Researcher: What surface does the binder cover on this target, a Zn-ribbon motif protein?

The target sequence is MKWKEMAKPNKKGPIKTIMIFCAKCRAPLYKYRKGGKGALVKCFVERIVEDHTNKQCECPNCQSTFARETLIRGTPAYKMIGGKVMAK

The starting nanobody is QLQLVESGGGLVQAGGSLRLSCTASGSTSLMGWFRQGPGKEREFVAVIVVSAGKTYYVDSVKGRFTISRDNAKNTLYLQMNSLKSEDTAVYYCAAKDIYELDYVYWGKGTRVTVSS

This is the structural model for those sequences.
């Protein structure tokens, strides 16, 4: 079995690229590849295409903390704090 | 199939250093190190997000261990300094691609023994 065949089952519908903004001041935070239809509860770090933050998990404009770093079975993620971000 | 081959394990006195290597047969999005000590469950040690170069560590190794990657050689490293007896374990290189929720590619492991 070739590596590509194991890695290729296309279980994804379209992966959408979205922008994530600070809910308080509307500054852009991440350009993100979202793979599912659900609410944005967390961002996997490996799926962040553009990182507009200066300090991790803080808005670059208003310094509001919008997420907390976590690991999900060894996979890095930012768990979003409810009400702190908007996606478009 | 992605193959991961670890090397660099051995016997070292407490306070010493070792550098582990893991050569991958191809690229993936996330590569890391796990370890399993005697009578313990396998635990996360460190990970690097390949595209961004961001690194993450379990708290117990922060400041002592450094994960890095040589992109040209497809090689992952773990520099382990200030080793303690509790670092004694079999160390596994692991990888996953962006669509997997679990690590699915594993090396056979390299043993690290830290003597007091």
């Amino acid at each position: 079995m070739k590596w590509k065949e194991m890695a290729k089952p296309n279980k994804k519908g379209p992966i959408k690229t979205i922008m994530i903004f600070c809910a308080k001041c509307r500054a852009p935070l991440y350009k993100y590849r979202k793979g599912g239809k659900g609410a944005l509860v967390k961002c996997f770090v490996e799926r962040i295409v553009e990182d507009h933050t200066n300090k991790q998990c803080e808005c670059p404009n208003c310094q509001s903390t919008f997420a907390r770093e976590t690991l999900i079975r060894g996979t890095p993620a930012y768990k979003m704090i409810g009400g702190k971000v908007m996606a478009k | 199939q992605l193959q991961l081959v670890e090397s660099g394990g051995g016997l070292v006195q407490a306070g010493g250093s070792l550098r582990l290597s893991c050569t991958a047969s191809g690229s993936t999005s996330l590569m890391g190190w796990f370890r399993q000590g005697p009578g313990k469950e396998r635990e996360f040690v460190a990970v690097i997000v390949v595209s961004a170069g961001k690194t993450y560590y379990v708290d117990s190794v922060k400041g002592r261990f450094t994960i890095s990657r040589d992109n040209a050689k497809n090689t992952l490293y773990l520099q382990m300094n200030s080793l303690k007896s509790e670092d004694t374990a079999v160390y596994y290189c692991a990888a996953k691609d962006i669509y997997e929720l679990d690590y699915v590619y594993w090396g056979k492991g390299t043993r690290v023994t830290v003597s007091s």

Modeller: It covers a small hydrophobic patch around target Val45, Leu71 and Pro76, bordered by the charged Glu46, Arg47 and Arg73. Numbering runs sequentially along each chain, without an antibody scheme. All structures and outcomes here are computed, not measured.

Researcher: Each trial mutates the parent, the best binder so far. Is Ile98Arg/Tyr105Glu predicted to strengthen or weaken binding?

Modeller: It is predicted to weaken it. Binder Ile98 lies against target Glu46 and Arg47, with a backbone hydrogen bond to the latter, while binder Tyr105 has no steady contact. The variant has no reliable pose. Repulsion from target Arg47 is plausible, but the two mutations cannot be separated.

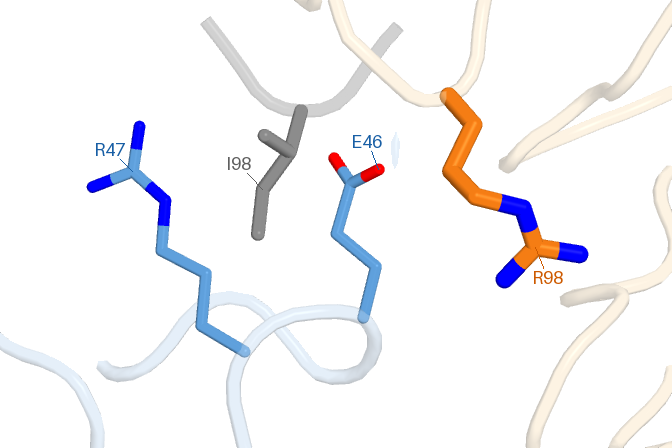
Ile98Arg on the parent's pose near target Glu46 and Arg47, with the old side chain gray, the new one orange and target residues blue. Dashes in these pictures mark polar contacts in a single prediction; only those that persist from model to model count as bonds in the text.

Researcher: Does Val47Ile/Tyr103Leu improve or worsen binding?

Modeller: It worsens predicted binding. Binder Val47 rests on target Pro76, and binder Tyr103 hydrogen-bonds to the backbone of target Gly74. Isoleucine adds bulk and leucine lacks the hydroxyl, so either might explain why the variant cannot be placed confidently.

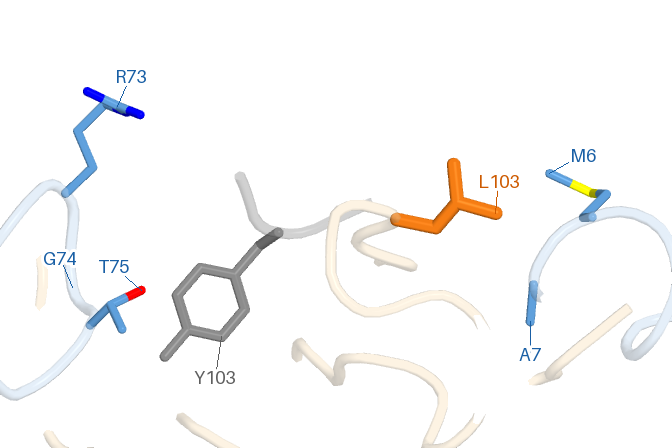
Tyr103Leu on the parent's pose, near target Arg73, Gly74 and Thr75.

Researcher: Which binds more strongly, Lys54Ala/Asp97Ser or the parent?

Modeller: The parent, by prediction. Binder Lys54 hydrogen-bonds to target Tyr78, which alanine's side chain cannot do, and binder Asp97 only grazes target Glu46. The variant's pose is uncertain, and neither mutation can be blamed alone.

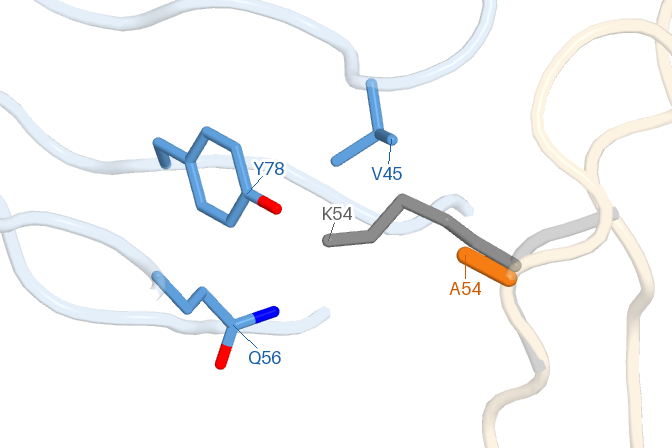
Lys54Ala with target Val45, Gln56 and Tyr78.

Researcher: What is the binding outcome of Leu30Val?

Modeller: No meaningful change is predicted, so the starting design remains the parent. Binder Leu30 lies on target Thr75 and Pro76, whereas valine meets target Glu46 in a shifted pose. One contact may offset the others.

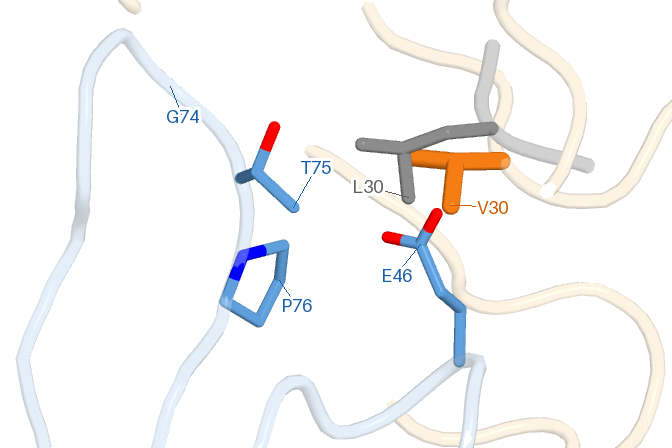
Leu30Val with target Glu46, Thr75 and Pro76.

Researcher: Should Leu101Lys be considered a gain-of-binding variant?

Modeller: Yes, it gains predicted binding and becomes the parent. The leucine only brushes target Arg73 and Thr75, while the lysine lies against target Lys12. The pose shifts, and binder Tyr56 trades target Val45 for Leu71. Neighbouring positive charges should repel, so the gain may come from the new seating.

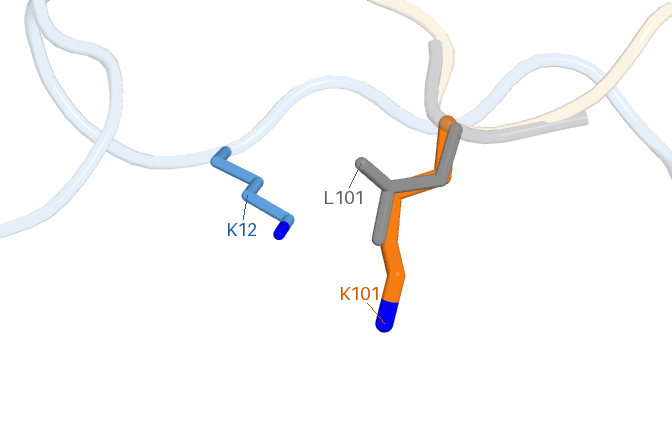
Leu101Lys beside target Lys12, with the old binder laid onto the new pose.

Researcher: Does Leu30Tyr/Glu100Val give the target a stronger partner?

Modeller: No, a far weaker one is predicted, with no dependable pose. In the parent, binder Leu30 fits against target Glu46, Thr75 and Pro76, and binder Glu100 touches target Pro9. Tyrosine may be too large there, though the valine could also contribute.

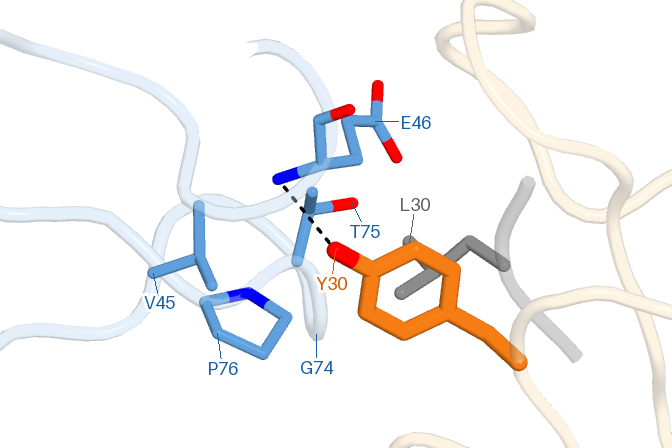
Leu30Tyr with target Glu46, Thr75 and Pro76.

Researcher: Is Val47Trp/Tyr99Trp expected to strengthen or weaken binding?

Modeller: It is expected to weaken it greatly. Binder Val47 sits on target Pro76, and binder Tyr99 on target Lys11 and Ile15. Tryptophan in place of a small valine could crowd the interface, but with two mutations and no settled pose, that is an inference.

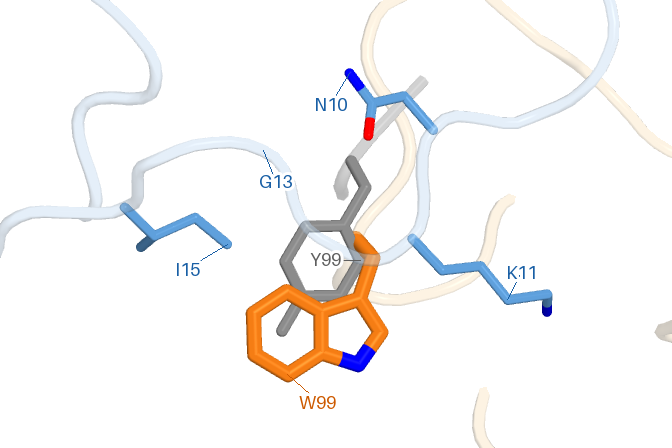
Tyr99Trp with target Asn10, Lys11, Gly13 and Ile15.

Researcher: Does Val47Gln/Tyr99Gln improve or worsen binding?

Modeller: It worsens modelled binding and leaves the pose unresolved. Flexible, polar glutamines probably substitute poorly for the binder's valine on target Pro76, its aromatic ring on target Ile15, or both.

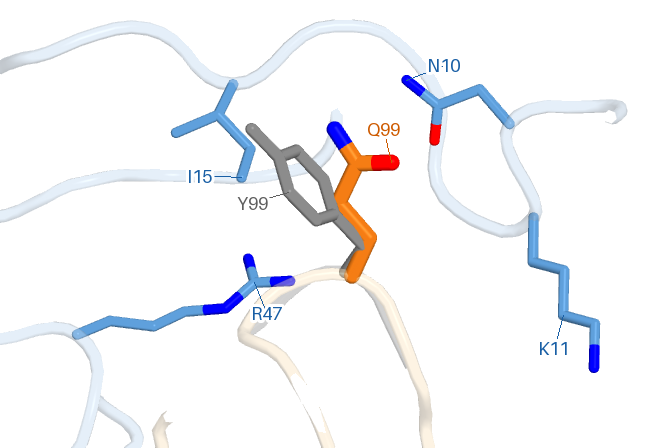
Tyr99Gln with target Lys11, Ile15 and Arg47.

Researcher: How does Val47Thr/Tyr103Ser rank against the parent?

Modeller: The parent is predicted to bind far more strongly, and the variant finds no clear placement. Threonine keeps valine's shape but brings a hydroxyl to the nonpolar contact with target Pro76. Serine is probably too short to reach target Gly74 as tyrosine does. Either could matter.

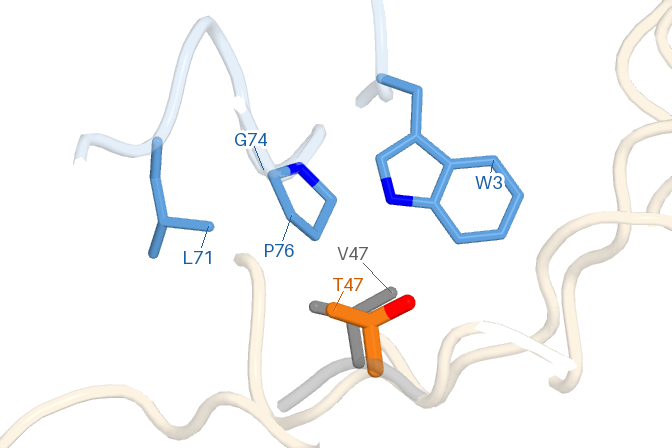
Val47Thr with target Leu71, Gly74 and Pro76.

Researcher: What does Asp102Ala do to binding?

Modeller: A large reduction is predicted. Binder Asp102 forms a salt bridge with target Arg73, and alanine removes the charge. This mutation alone leaves no trustworthy pose, suggesting that the bridge is an anchor.

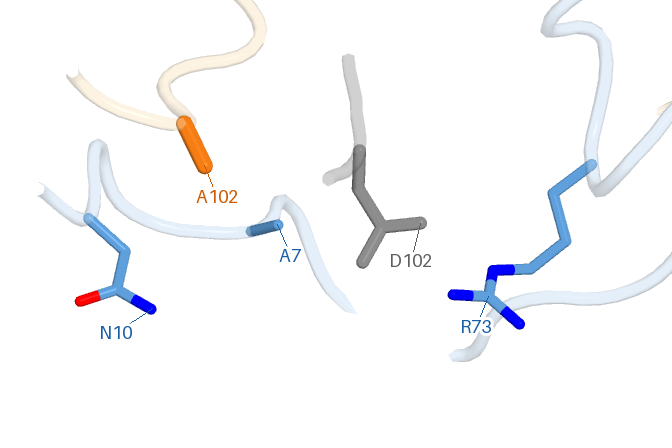
Asp102Ala on the parent's pose, near target Ala7, Asn10 and Arg73.

Researcher: Does Tyr56Phe/Ile98Pro count as a gain of binding?

Modeller: Yes, a predicted gain, and both mutations carry forward. Without the hydroxyl, binder residue 56 loses its hydrogen bond to target Glu69. Its ring stays against target Glu69 and Pro76 and exchanges Leu71 for Val45 and Tyr78. Binder Pro98 only skims target Arg47, giving up isoleucine's backbone hydrogen bond and its packing with target Ile15, Glu46 and Arg47. Better ring seating or a stiffer loop might outweigh those losses.

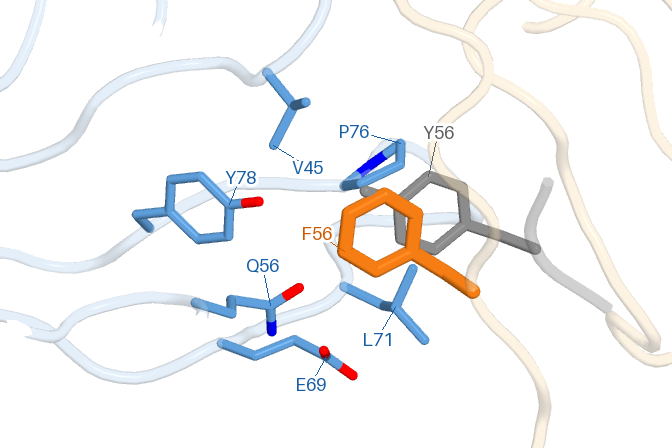
Tyr56Phe with target Val45, Glu69, Pro76 and Tyr78.

Researcher: Is Tyr99Phe/Glu100Gln a stronger partner than that new parent?

Modeller: Yes, it is predicted to be stronger, and it takes over as parent. Binder Tyr99 by now only grazes target Lys11, Lys12 and Ile15, whereas phenylalanine settles against target Ile15, Arg33, Gly35 and Arg47. Binder Pro98 gains a backbone hydrogen bond to target Arg47, and binder residue 100 goes from no steady contact to brushing target Asn10. A less polar ring may bury more easily, though its effect is not isolated.

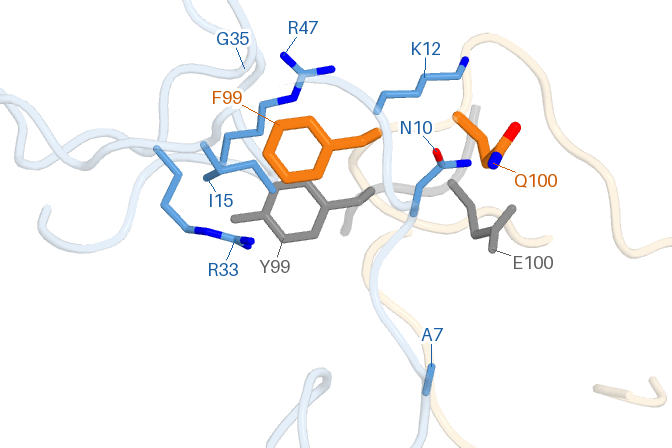
Tyr99Phe/Glu100Gln with target Asn10, Ile15, Arg33, Gly35 and Arg47.

Researcher: Is Leu30Ala predicted to strengthen or weaken binding?

Modeller: It is predicted to weaken it sharply. Leucine spans target Glu46, Thr75 and Pro76, but alanine scarcely reaches Glu46. Binder Phe56 also loses target Val45, and new contacts from binder Ser29, Val49 and Lys96 do not compensate. Alanine probably leaves a gap.

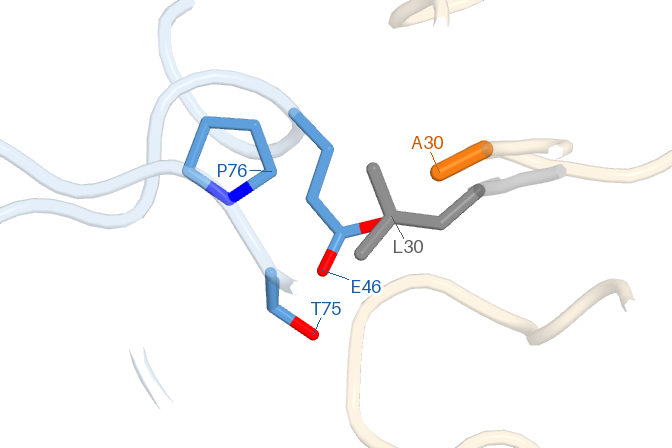
Leu30Ala with target Glu46, Thr75 and Pro76.

Researcher: Does Ala52Ser improve or worsen binding?

Modeller: It improves predicted binding and is kept. Neither side chain touches the target steadily. Binder Ser29 gains packing against target Glu46, but the contacts do not clearly explain the result.

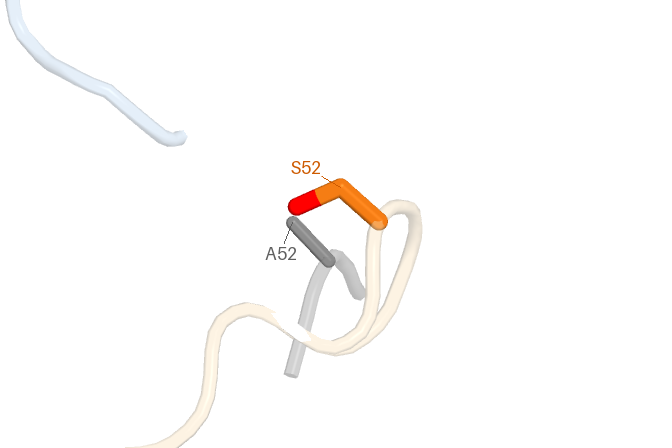
Ala52Ser, with no target residue close enough to draw.

Researcher: Which binds more strongly, Tyr105Ile or the parent?

Modeller: The parent, by a wide predicted margin. Binder Tyr105 has no steady target contact, yet the variant lacks a reliable pose, so contacts offer no explanation. The tyrosine may support the binding loop, which would also fit the earlier loss with Ile98Arg/Tyr105Glu.

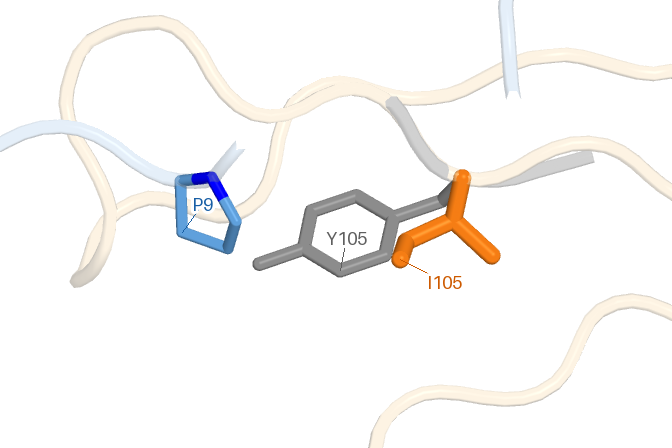
Tyr105Ile on the parent's pose, near target Pro9.

Researcher: What is the outcome of Phe56Met?

Modeller: A large drop in predicted binding. Methionine keeps contact with target Glu69 and Pro76 but leaves Val45 for Thr70 and Leu71. Binder Lys54 picks up target Val45, while binder Ser29 loses its packing against target Glu46. Since tyrosine and phenylalanine both serve here, the patch seems to prefer a rigid ring to a flexible chain.

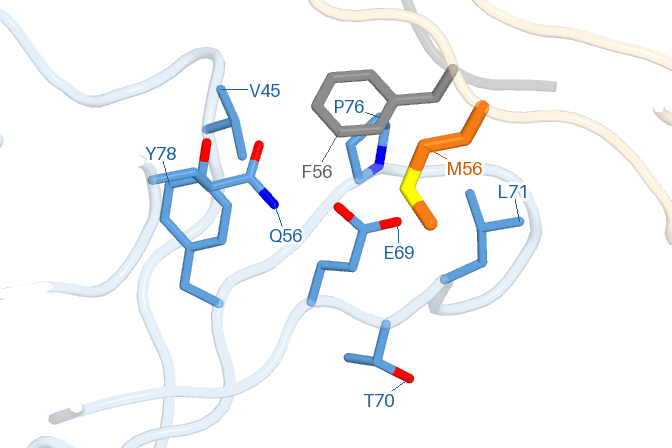
Phe56Met with target Val45, Glu69, Thr70, Leu71 and Pro76.

Researcher: Which design is best overall?

Modeller: The one carrying Ala52Ser/Tyr56Phe/Ile98Pro/Tyr99Phe/Glu100Gln/Leu101Lys. It is predicted to bind far better than the start, with a confidently modelled interface.

Its sequence is QLQLVESGGGLVQAGGSLRLSCTASGSTSLMGWFRQGPGKEREFVAVIVVSSGKTFYVDSVKGRFTISRDNAKNTLYLQMNSLKSEDTAVYYCAAKDPFQKDYVYWGKGTRVTVSS

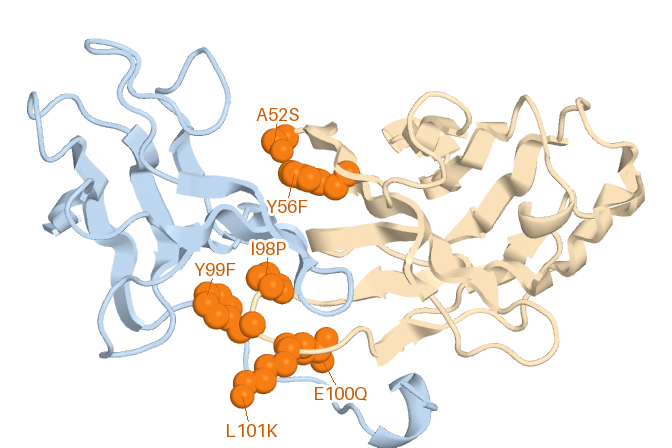
The final complex, with the target pale blue, the binder pale orange and side chains that differ from the start as orange spheres.

Researcher: What does this target want from a binder?

Modeller: The predictions favor an acidic side chain at binder position 102 for target Arg73, a medium aliphatic one at binder 30 beside target Glu46 and Pro76, and an aromatic ring at binder 56 over target Val45 and Pro76. They also favor binder Lys101, Ser52 and Tyr105, for less evident reasons.

Paired mutations give more tentative support to binder Val47 on target Pro76, binder Tyr103 on target Gly74, and binder Pro98 and Phe99 at target Arg47. Binder Ser29 and Lys96 make polar bonds to target Glu46 in both the starting and final designs, though neither is varied.

On the binder, the predictions argue against removing the charge at 102, shrinking 30 to alanine or losing the rings at 56 and 105, and less certainly against bulky residues at 30 and bulky or polar ones at 47.